# How a helical minibinder fits against Cas6/Cse3/CasE

The starting design is a 67-residue minibinder that lays its fourth helix across strands of the type I-E CRISPR-associated protein Cas6/Cse3/CasE from Bifidobacterium. All structures here, and every gain, loss or tie in binding, are computed rather than measured.

Target sequence: MPLFTRVTLNPVNPDVRKVLRSPEAIHAVVNAATSGSSRPLWRLDGDRLYIVSDQLDTDRLEARLGKPIINTLDYQPFLDKLQNGETRRFALTATPVISKDGKRTPLRTPTGMHQWAERKLIQTGACLDALDILDVHATQFNRQGRKLTFHTVEYTGVLTVTDRDKLTHAMLAGIGHGKAYGLGLMLLF

Starting binder: METKKEILEKLVKVFMKFSPELAKKIPDDNTVEEVEDILKEFLKNVTTSDDMFDAMVLLMQLYEVNQ

This is the structural model for those sequences.
Amino acid sequence: MPLFTRVTLNPVNPDVRKVLRSPEAIHAVVNAATSGSSRPLWRLDGDRLYIVSDQLDTDRLEARLGKPIINTLDYQPFLDKLQNGETRRFALTATPVISKDGKRTPLRTPTGMHQWAERKLIQTGACLDALDILDVHATQFNRQGRKLTFHTVEYTGVLTVTDRDKLTHAMLAGIGHGKAYGLGLMLLF
Amino acid sequence: METKKEILEKLVKVFMKFSPELAKKIPDDNTVEEVEDILKEFLKNVTTSDDMFDAMVLLMQLYEVNQ
């Protein structure tokens, strides 16, 4: 049963500030609270942390985040109501890359970033109707002495659902790379 | 556990932020399906994930009461 959780954070709380300093810290909190075989997705919008997961240990969130407000719902009824041909607004923070000779190369041009979103949506059961790029930035993480850098793009737009089963599967699995670091959780409006 | 009426009153307050006309379409006698249709129209006007999530929570609470 997929859960969709909103965690309302107090950004002046010292424990929250420590976690919000880096995506790897957020990843550690989310992973601890969703432990098991699940592949959690998360997205940070200001002081709102969204989590898509098969399970959630709210005590572990509260222990790490200084008693946030936690609202969890069953995501399945929302996903089950999606129909082919529907038009929805979406938001997605992702890392657009192309694989060339086994290497991931960031797509840094506006045309490249647009084409990536279009191809990704087609592959996941949607057709892109409109796209805005709200922000482009590099996101850096340190993991076990290695520096990881993601070319990060914040997309919004309009899509038409073409294959609802593919789209709902992709929404639960995550779109693109960097899922552990808060990328790939697509919101539908 | 909240009643259907209480949940619908909360939905009216959410909708008043964006479309008083949509808020007027939420009388006490709406079915869950009718509220869902009105919610879809509301979501076309939402610009934040916070408002989207609030609407989803209230809809799920309405489903629980209707069981």

On the binder's helix 4, Met52, Phe53 and Met56 cover a largely hydrophobic patch around target Phe4, while Asp50 and Asp54 pair with target arginines. In the preceding loop, Val46 hydrogen-bonds through its backbone to target Arg89, and Glu36 on helix 3 forms a salt bridge with target Lys81. Each trial is made from, and compared with, the best design so far, called the baseline.

## Helix 4 and the target's strands

Trial 1 is V46I + F53Y. Besides holding target Arg89, binder Val46 rests on target Phe189, while binder Phe53 sits among target Phe4, Thr5, Arg6, Tyr50, Asn71 and Leu73. Carrying both changes, the modelled complex appears about as stable as the baseline, so neither is kept.

Tyr53 retains those neighbours and adds hydrogen bonds to the target backbone at Phe4 and Asn71. Ile46 keeps the backbone bond but leaves target Phe189. The new bonds may only repay the cost of taking a hydroxyl out of water, or the changes may cancel.

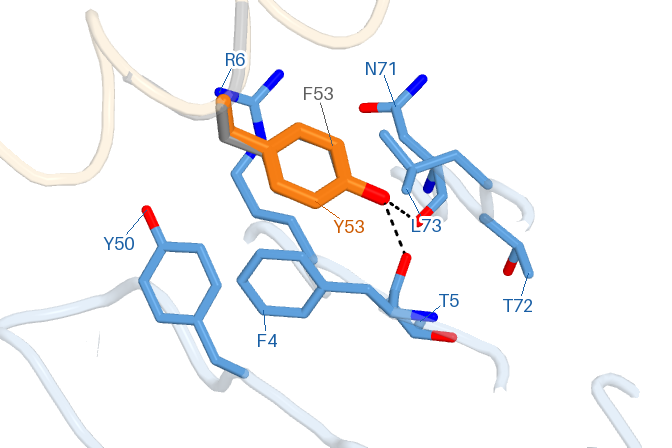
F53Y beside target Phe4, Tyr50 and Asn71, with the old side chain gray, the new one orange and target residues blue. The close-ups each come from a single predicted structure, whose polar contacts are dashed; a bond that most other predictions lack is treated as absent in the text.

Trial 2 is M60Q, where binder Met60 leans on target Pro77. As a result of this change, predicted affinity is gained, and the variant becomes the baseline.

Gln60 lies against target Leu73 and hydrogen-bonds to the backbone of target Asp74, and binder Val57 now reaches Leu73 too. Glutamine probably suits this spot because it offers similar reach to methionine, with an amide that can pair with the target's main chain.

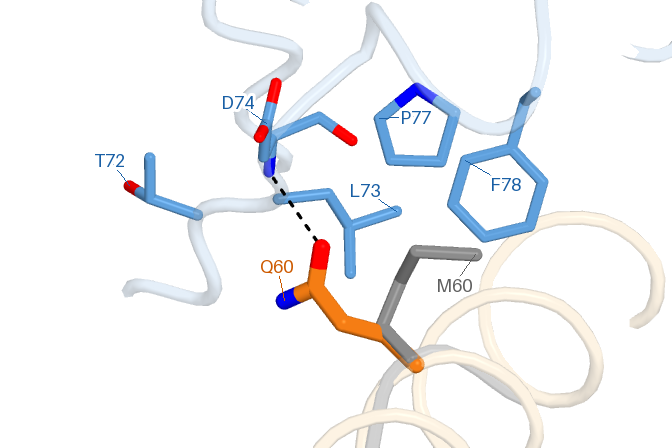
M60Q with target Leu73, Asp74 and Pro77.

Trial 3 is N45V + M56Q. Binder Asn45 only grazes target Arg89, whereas Met56 nestles among target Phe4, Leu73, Tyr75 and Phe78. If this pair goes ahead, the baseline is expected to be roughly matched as a binder, so it stays as it is.

Val45 is just as peripheral, and Gln56 only brushes target Leu73 and Phe78. The contacts don't explain why losing so much packing costs so little.

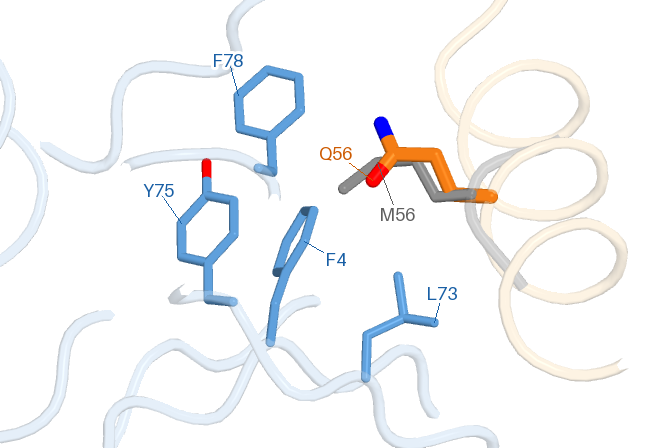
M56Q with target Phe4, Leu73, Tyr75 and Phe78.

Trial 4, F53Y + M56I, alters binder residues that both touch target Phe4 and Leu73. With these in place, predicted binding falls, and the baseline stands.

Tyr53 bonds as in trial 1, while Ile56 reaches only target Leu73 and Phe78. Binder Met52 gains contact with target Leu187, but Val57 loses target Leu73. Since Tyr53 was tolerated earlier, suspicion falls on Ile56. Lost packing alone is a poor explanation given trial 3, so isoleucine's branch near the backbone may fit this helix badly, at least beside Tyr53.

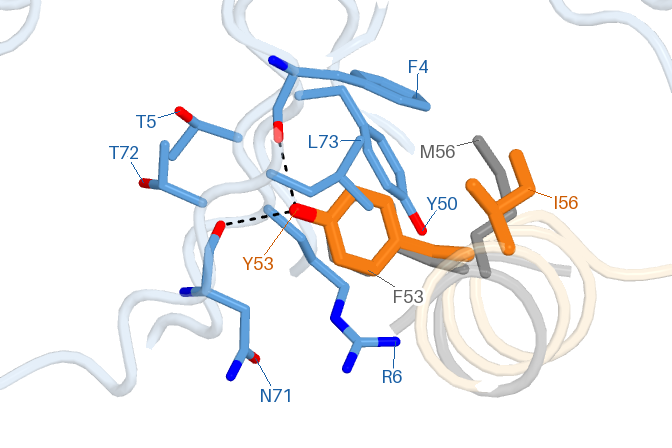
F53Y + M56I with target Phe4, Tyr50, Asn71 and Leu73.

Trial 5 is F53I + Q60Y, replacing the binder's ring beside target Phe4 and Tyr50 and its amide bonded to target Asp74. Swapping these in is predicted to leave a far weaker binder, and both are dropped.

The variant cannot be placed reliably on the target, so there are no new contacts to read. Plausibly isoleucine cannot fill the ring's space and tyrosine cannot reproduce the amide's bond, but their effects can't be separated.

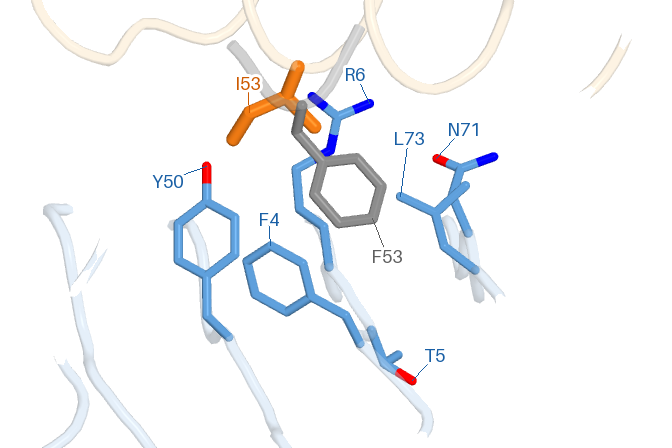
F53I laid onto the earlier design's pose, with target Phe4, Arg6, Tyr50 and Leu73.

Trial 6 is S49I + V57L. Binder Ser49 hydrogen-bonds to target Asp45 and Tyr50, and binder Val57 touches target Leu73. The computed verdict on this pair is affinity-enhancing, and both join the baseline.

Ile49 trades the hydrogen bonds for packing against target Tyr50, Leu187 and Phe189, while Leu57 spans target Asn71 and Leu73. Binder Asp50 adds a hydrogen bond to target Tyr50, and Gln60 one to the backbone of target Thr72, though Met56 loses target Phe4. Fuller nonpolar coverage of the strands probably outweighs the lost bonds, with either change possibly responsible.

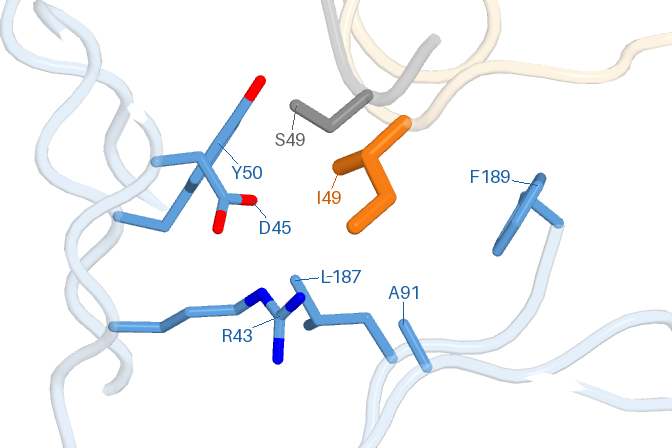
S49I with target Asp45, Tyr50, Leu187 and Phe189.

## Helix 3 and the target's Phe78 and Lys81

Trial 7 is K40Y + N45I, at binder positions with no consistent target contact in the baseline. Carrying these changes, the modelled complex appears more stable, and the variant becomes the baseline.

Tyr40 lies against target Phe78 and Lys81, while binder Glu36 loses its salt bridge to that lysine. Ile45 still has no regular partner. Tyrosine is the likelier contributor, since its ring can cover both another ring and a lysine's hydrocarbon stem, but it is not tested alone.

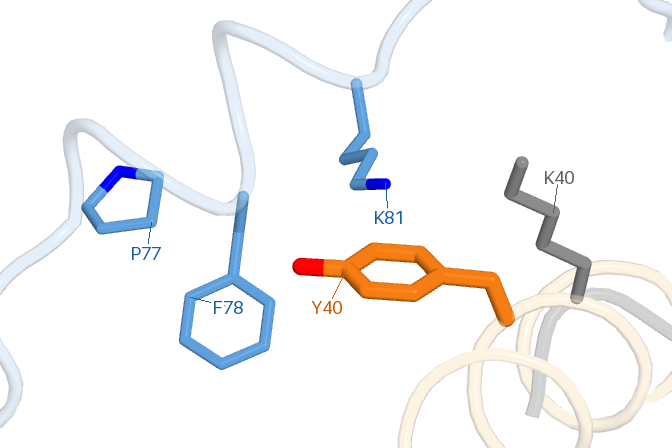
K40Y with target Pro77, Phe78 and Lys81.

Trial 8 is F18Y + L39F. Binder Phe18, on helix 1, makes no lasting target contact, and Leu39 just skims target Phe78. As a result of the pair, affinity is predicted to be gained, and both are carried forward.

Phe39 now sits against target Phe78, which binder Tyr40 gives up, and Tyr18 stays off the interface. The binder's Glu36 salt bridge returns, and the backbones of its Leu43 and Val46 gain bonds to target Arg89, although Gln60 loses its bond to target Thr72. The larger ring may close a gap and settle helix 3, though an indirect effect of Tyr18 remains possible.

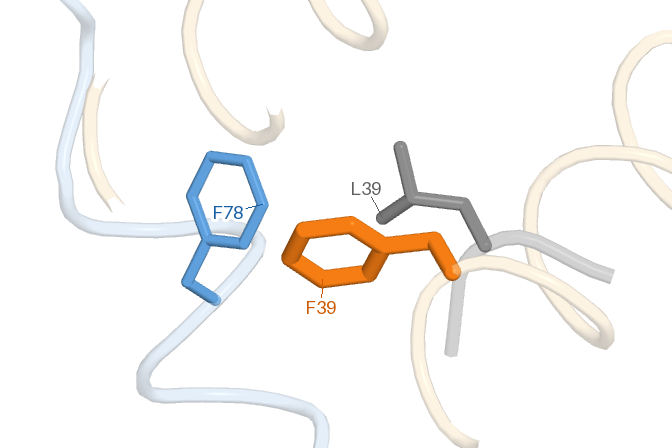
L39F with target Phe78.

## The salt bridges and their neighbours

Trial 9 is Y40H + D54I. Binder Tyr40 rests on target Lys81, and Asp54 forms a salt bridge with target Arg6. With both changes in place, computed binding falls, so neither is kept.

His40 still touches the lysine, but Ile54 hardly reaches target Arg6, and binder Asp50 loses its backbone bond to that arginine. Removing a charge partner from Arg6 seems the likeliest cause, though the smaller ring at position 40 could contribute.

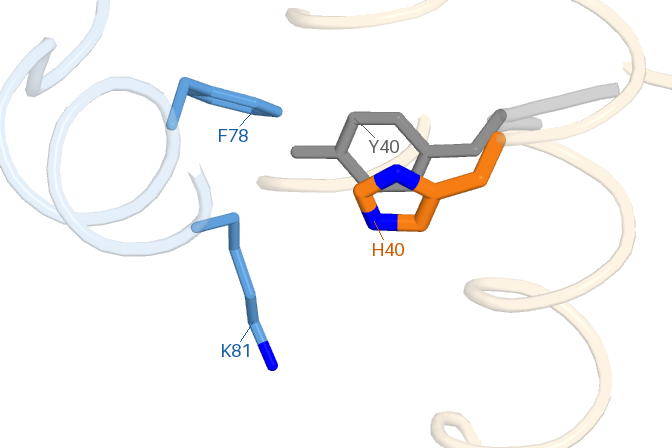
Y40H with target Phe78 and Lys81.

Trial 10 is I45Y + D50I. Binder Ile45 at most brushes target Arg89, while binder Asp50 forms salt bridges with target Arg6 and Arg48 and hydrogen bonds with target Arg6 and Tyr50. Swapping in this pair is expected to leave a much weaker binder, and the baseline stands.

The binder adopts a different pose, with Ile50 against target Phe4, Tyr50 and Phe189 and Tyr45 without a stable partner. This suggests that the aspartate's charged network helps set the binder's position, which a hydrocarbon side chain cannot do in the same way.

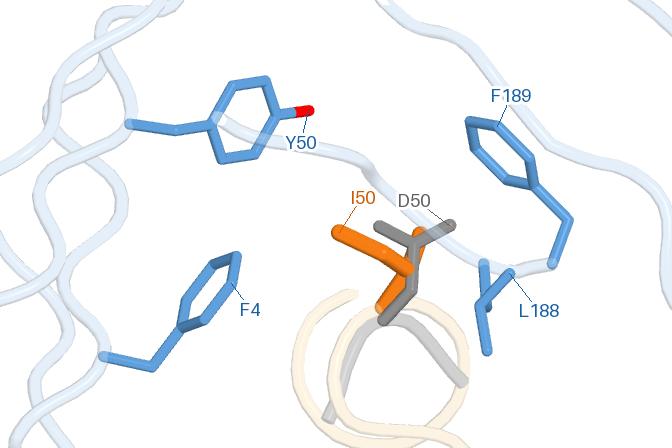
D50I with target Phe4, Tyr50 and Phe189, the old binder laid onto the new pose.

Trial 11 is E36F + F53N. Binder Glu36 pairs with target Lys81, and Phe53 fills its site between target Phe4, Tyr50 and Leu73. The prediction for this pair is strongly affinity-reducing, and it is set aside.

Phe36 exchanges the salt bridge for packing against target Phe78 and Lys81. Asn53 hydrogen-bonds to target Arg6 but touches only that residue and Phe4, and binder Met52 and Met56 both lose target Phe4. Trial 7 improved despite losing the Glu36 bridge, so the missing ring at position 53 is the more probable cause.

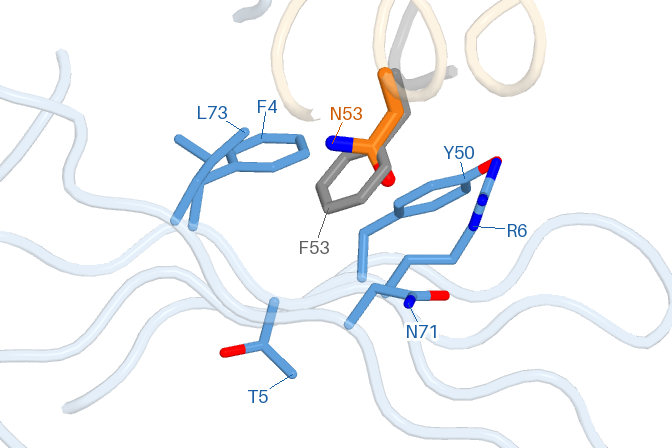
F53N with target Phe4, Arg6, Tyr50 and Leu73.

Trial 12 is Y40K + D50L, replacing the binder's tyrosine on target Lys81 and its aspartate paired with target Arg6 and Arg48. The computed verdict is sharply affinity-reducing, and the baseline is unchanged.

Lys40 finds no lasting contact, and the pose again differs, with Leu50 against target Phe4, Tyr50 and Phe189. Losing Tyr40 may add to the cost, but the resemblance to trial 10 points to the missing carboxylate.

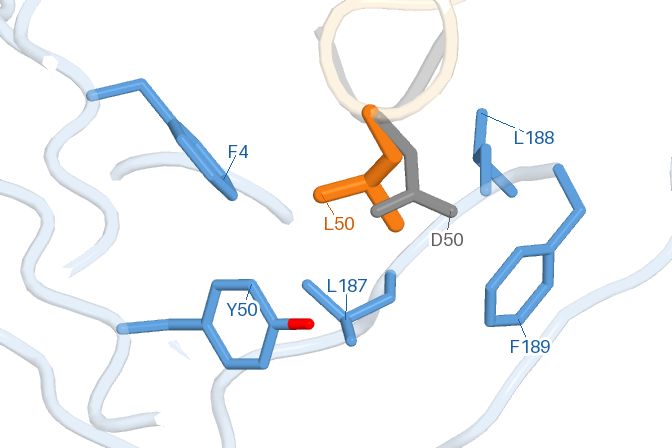
D50L with target Phe4, Tyr50 and Phe189, the old binder overlaid on the new pose.

## The edge from target Phe78 to Arg89

Trial 13 is L43W + V46D. Binder Leu43 and Val46 both touch target Phe189 and bond through their backbones to target Arg89. Carrying this pair, the complex is predicted to be about as stable as the baseline, which is retained.

Trp43 reaches target Phe78, Leu82, Arg88 and Leu188, hydrogen-bonding to the backbone of the last, and Asp46 forms a salt bridge with target Arg89. Binder Gln60 regains target Thr72. However, the original contacts of both positions go, and binder Ile49, Met52 and Met56 lose target Arg43, Phe4 and Leu73, respectively. Gains at the edge seem to be offset by looser packing along helix 4.

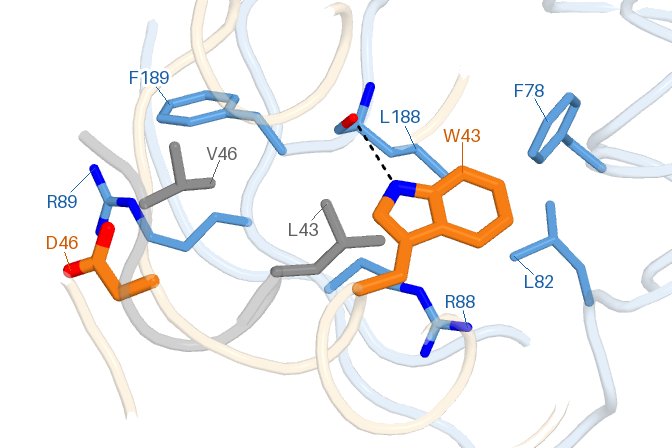
L43W + V46D with target Phe78, Arg88, Arg89, Leu188 and Phe189.

Trial 14 is L43R + L59H. Binder Leu43 contacts target Arg89 and Phe189, and Leu59 rests against target Phe78. As a result of these changes, predicted affinity is lost, and neither is adopted.

The binder's new Arg43 forms a salt bridge with target Glu86 but also lies against the positively charged target Arg88. His59 only grazes target Lys81, binder Val46 loses its bond to target Arg89, and Met52 loses target Phe4. Charge repulsion and reduced nonpolar packing could each explain the decline.

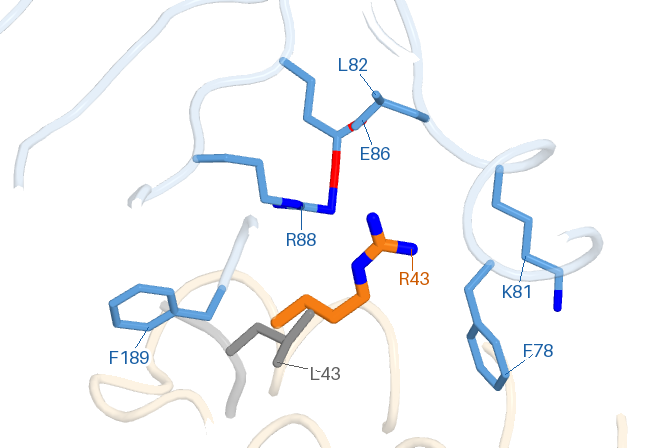
L43R with target Glu86, Arg88 and Phe189.

Trial 15 is L59F alone, at the binder leucine touching target Phe78. If this change goes ahead, the baseline is expected to be the better binder, so leucine stays.

Phe59 still meets target Phe78, but binder Leu43 and Val46 lose their backbone bonds to target Arg89. The bulkier ring may nudge the binder enough to disturb those bonds while gaining no new partner.

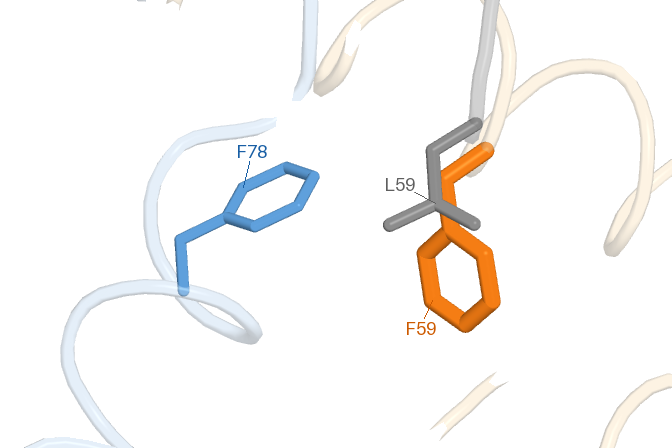
L59F with target Phe78.

## The whole interface

The best design is the one from trial 8, carrying F18Y + L39F + K40Y + N45I + S49I + V57L + M60Q. It is predicted to bind far better than the start, and its interface is modelled with confidence.

Final binder: METKKEILEKLVKVFMKYSPELAKKIPDDNTVEEVEDIFYEFLKIVTTIDDMFDAMLLLQQLYEVNQ

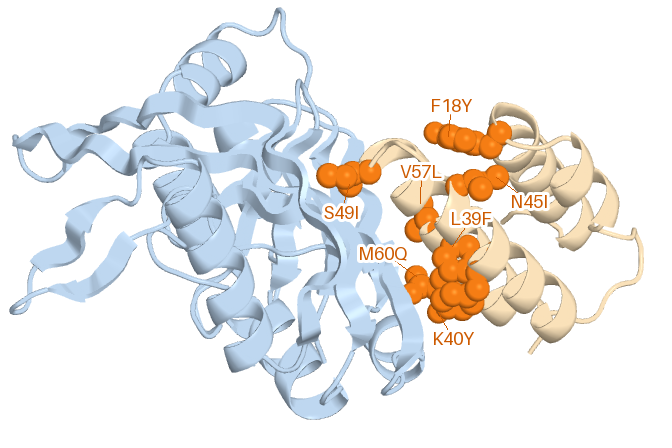
The final complex, with the target pale blue, the binder pale orange and side chains that differ from the start as orange spheres.

Most changes come in pairs, so preferences at single positions are largely inferred. The predictions favor a binder anchored by an aromatic ring at position 53 and an aspartate at 50 facing target Arg6 and Arg48, supported by another at 54. Around that core they favor sizeable aliphatic residues at 49 and 57, glutamine at 60 to meet the target backbone, and aromatics at 39 and 40 against target Phe78 and Lys81. Leucine is preferred at 59, while 56 accepts methionine or, apparently, glutamine.

The predictions argue against hydrophobic replacements for the helix 4 aspartates, nonaromatic residues at 53, isoleucine at 56, extra bulk at 59 and a positive charge beside target Arg88. They favor new contacts at the edge when the packing of helix 4 and the backbone bonds to target Arg89 are preserved.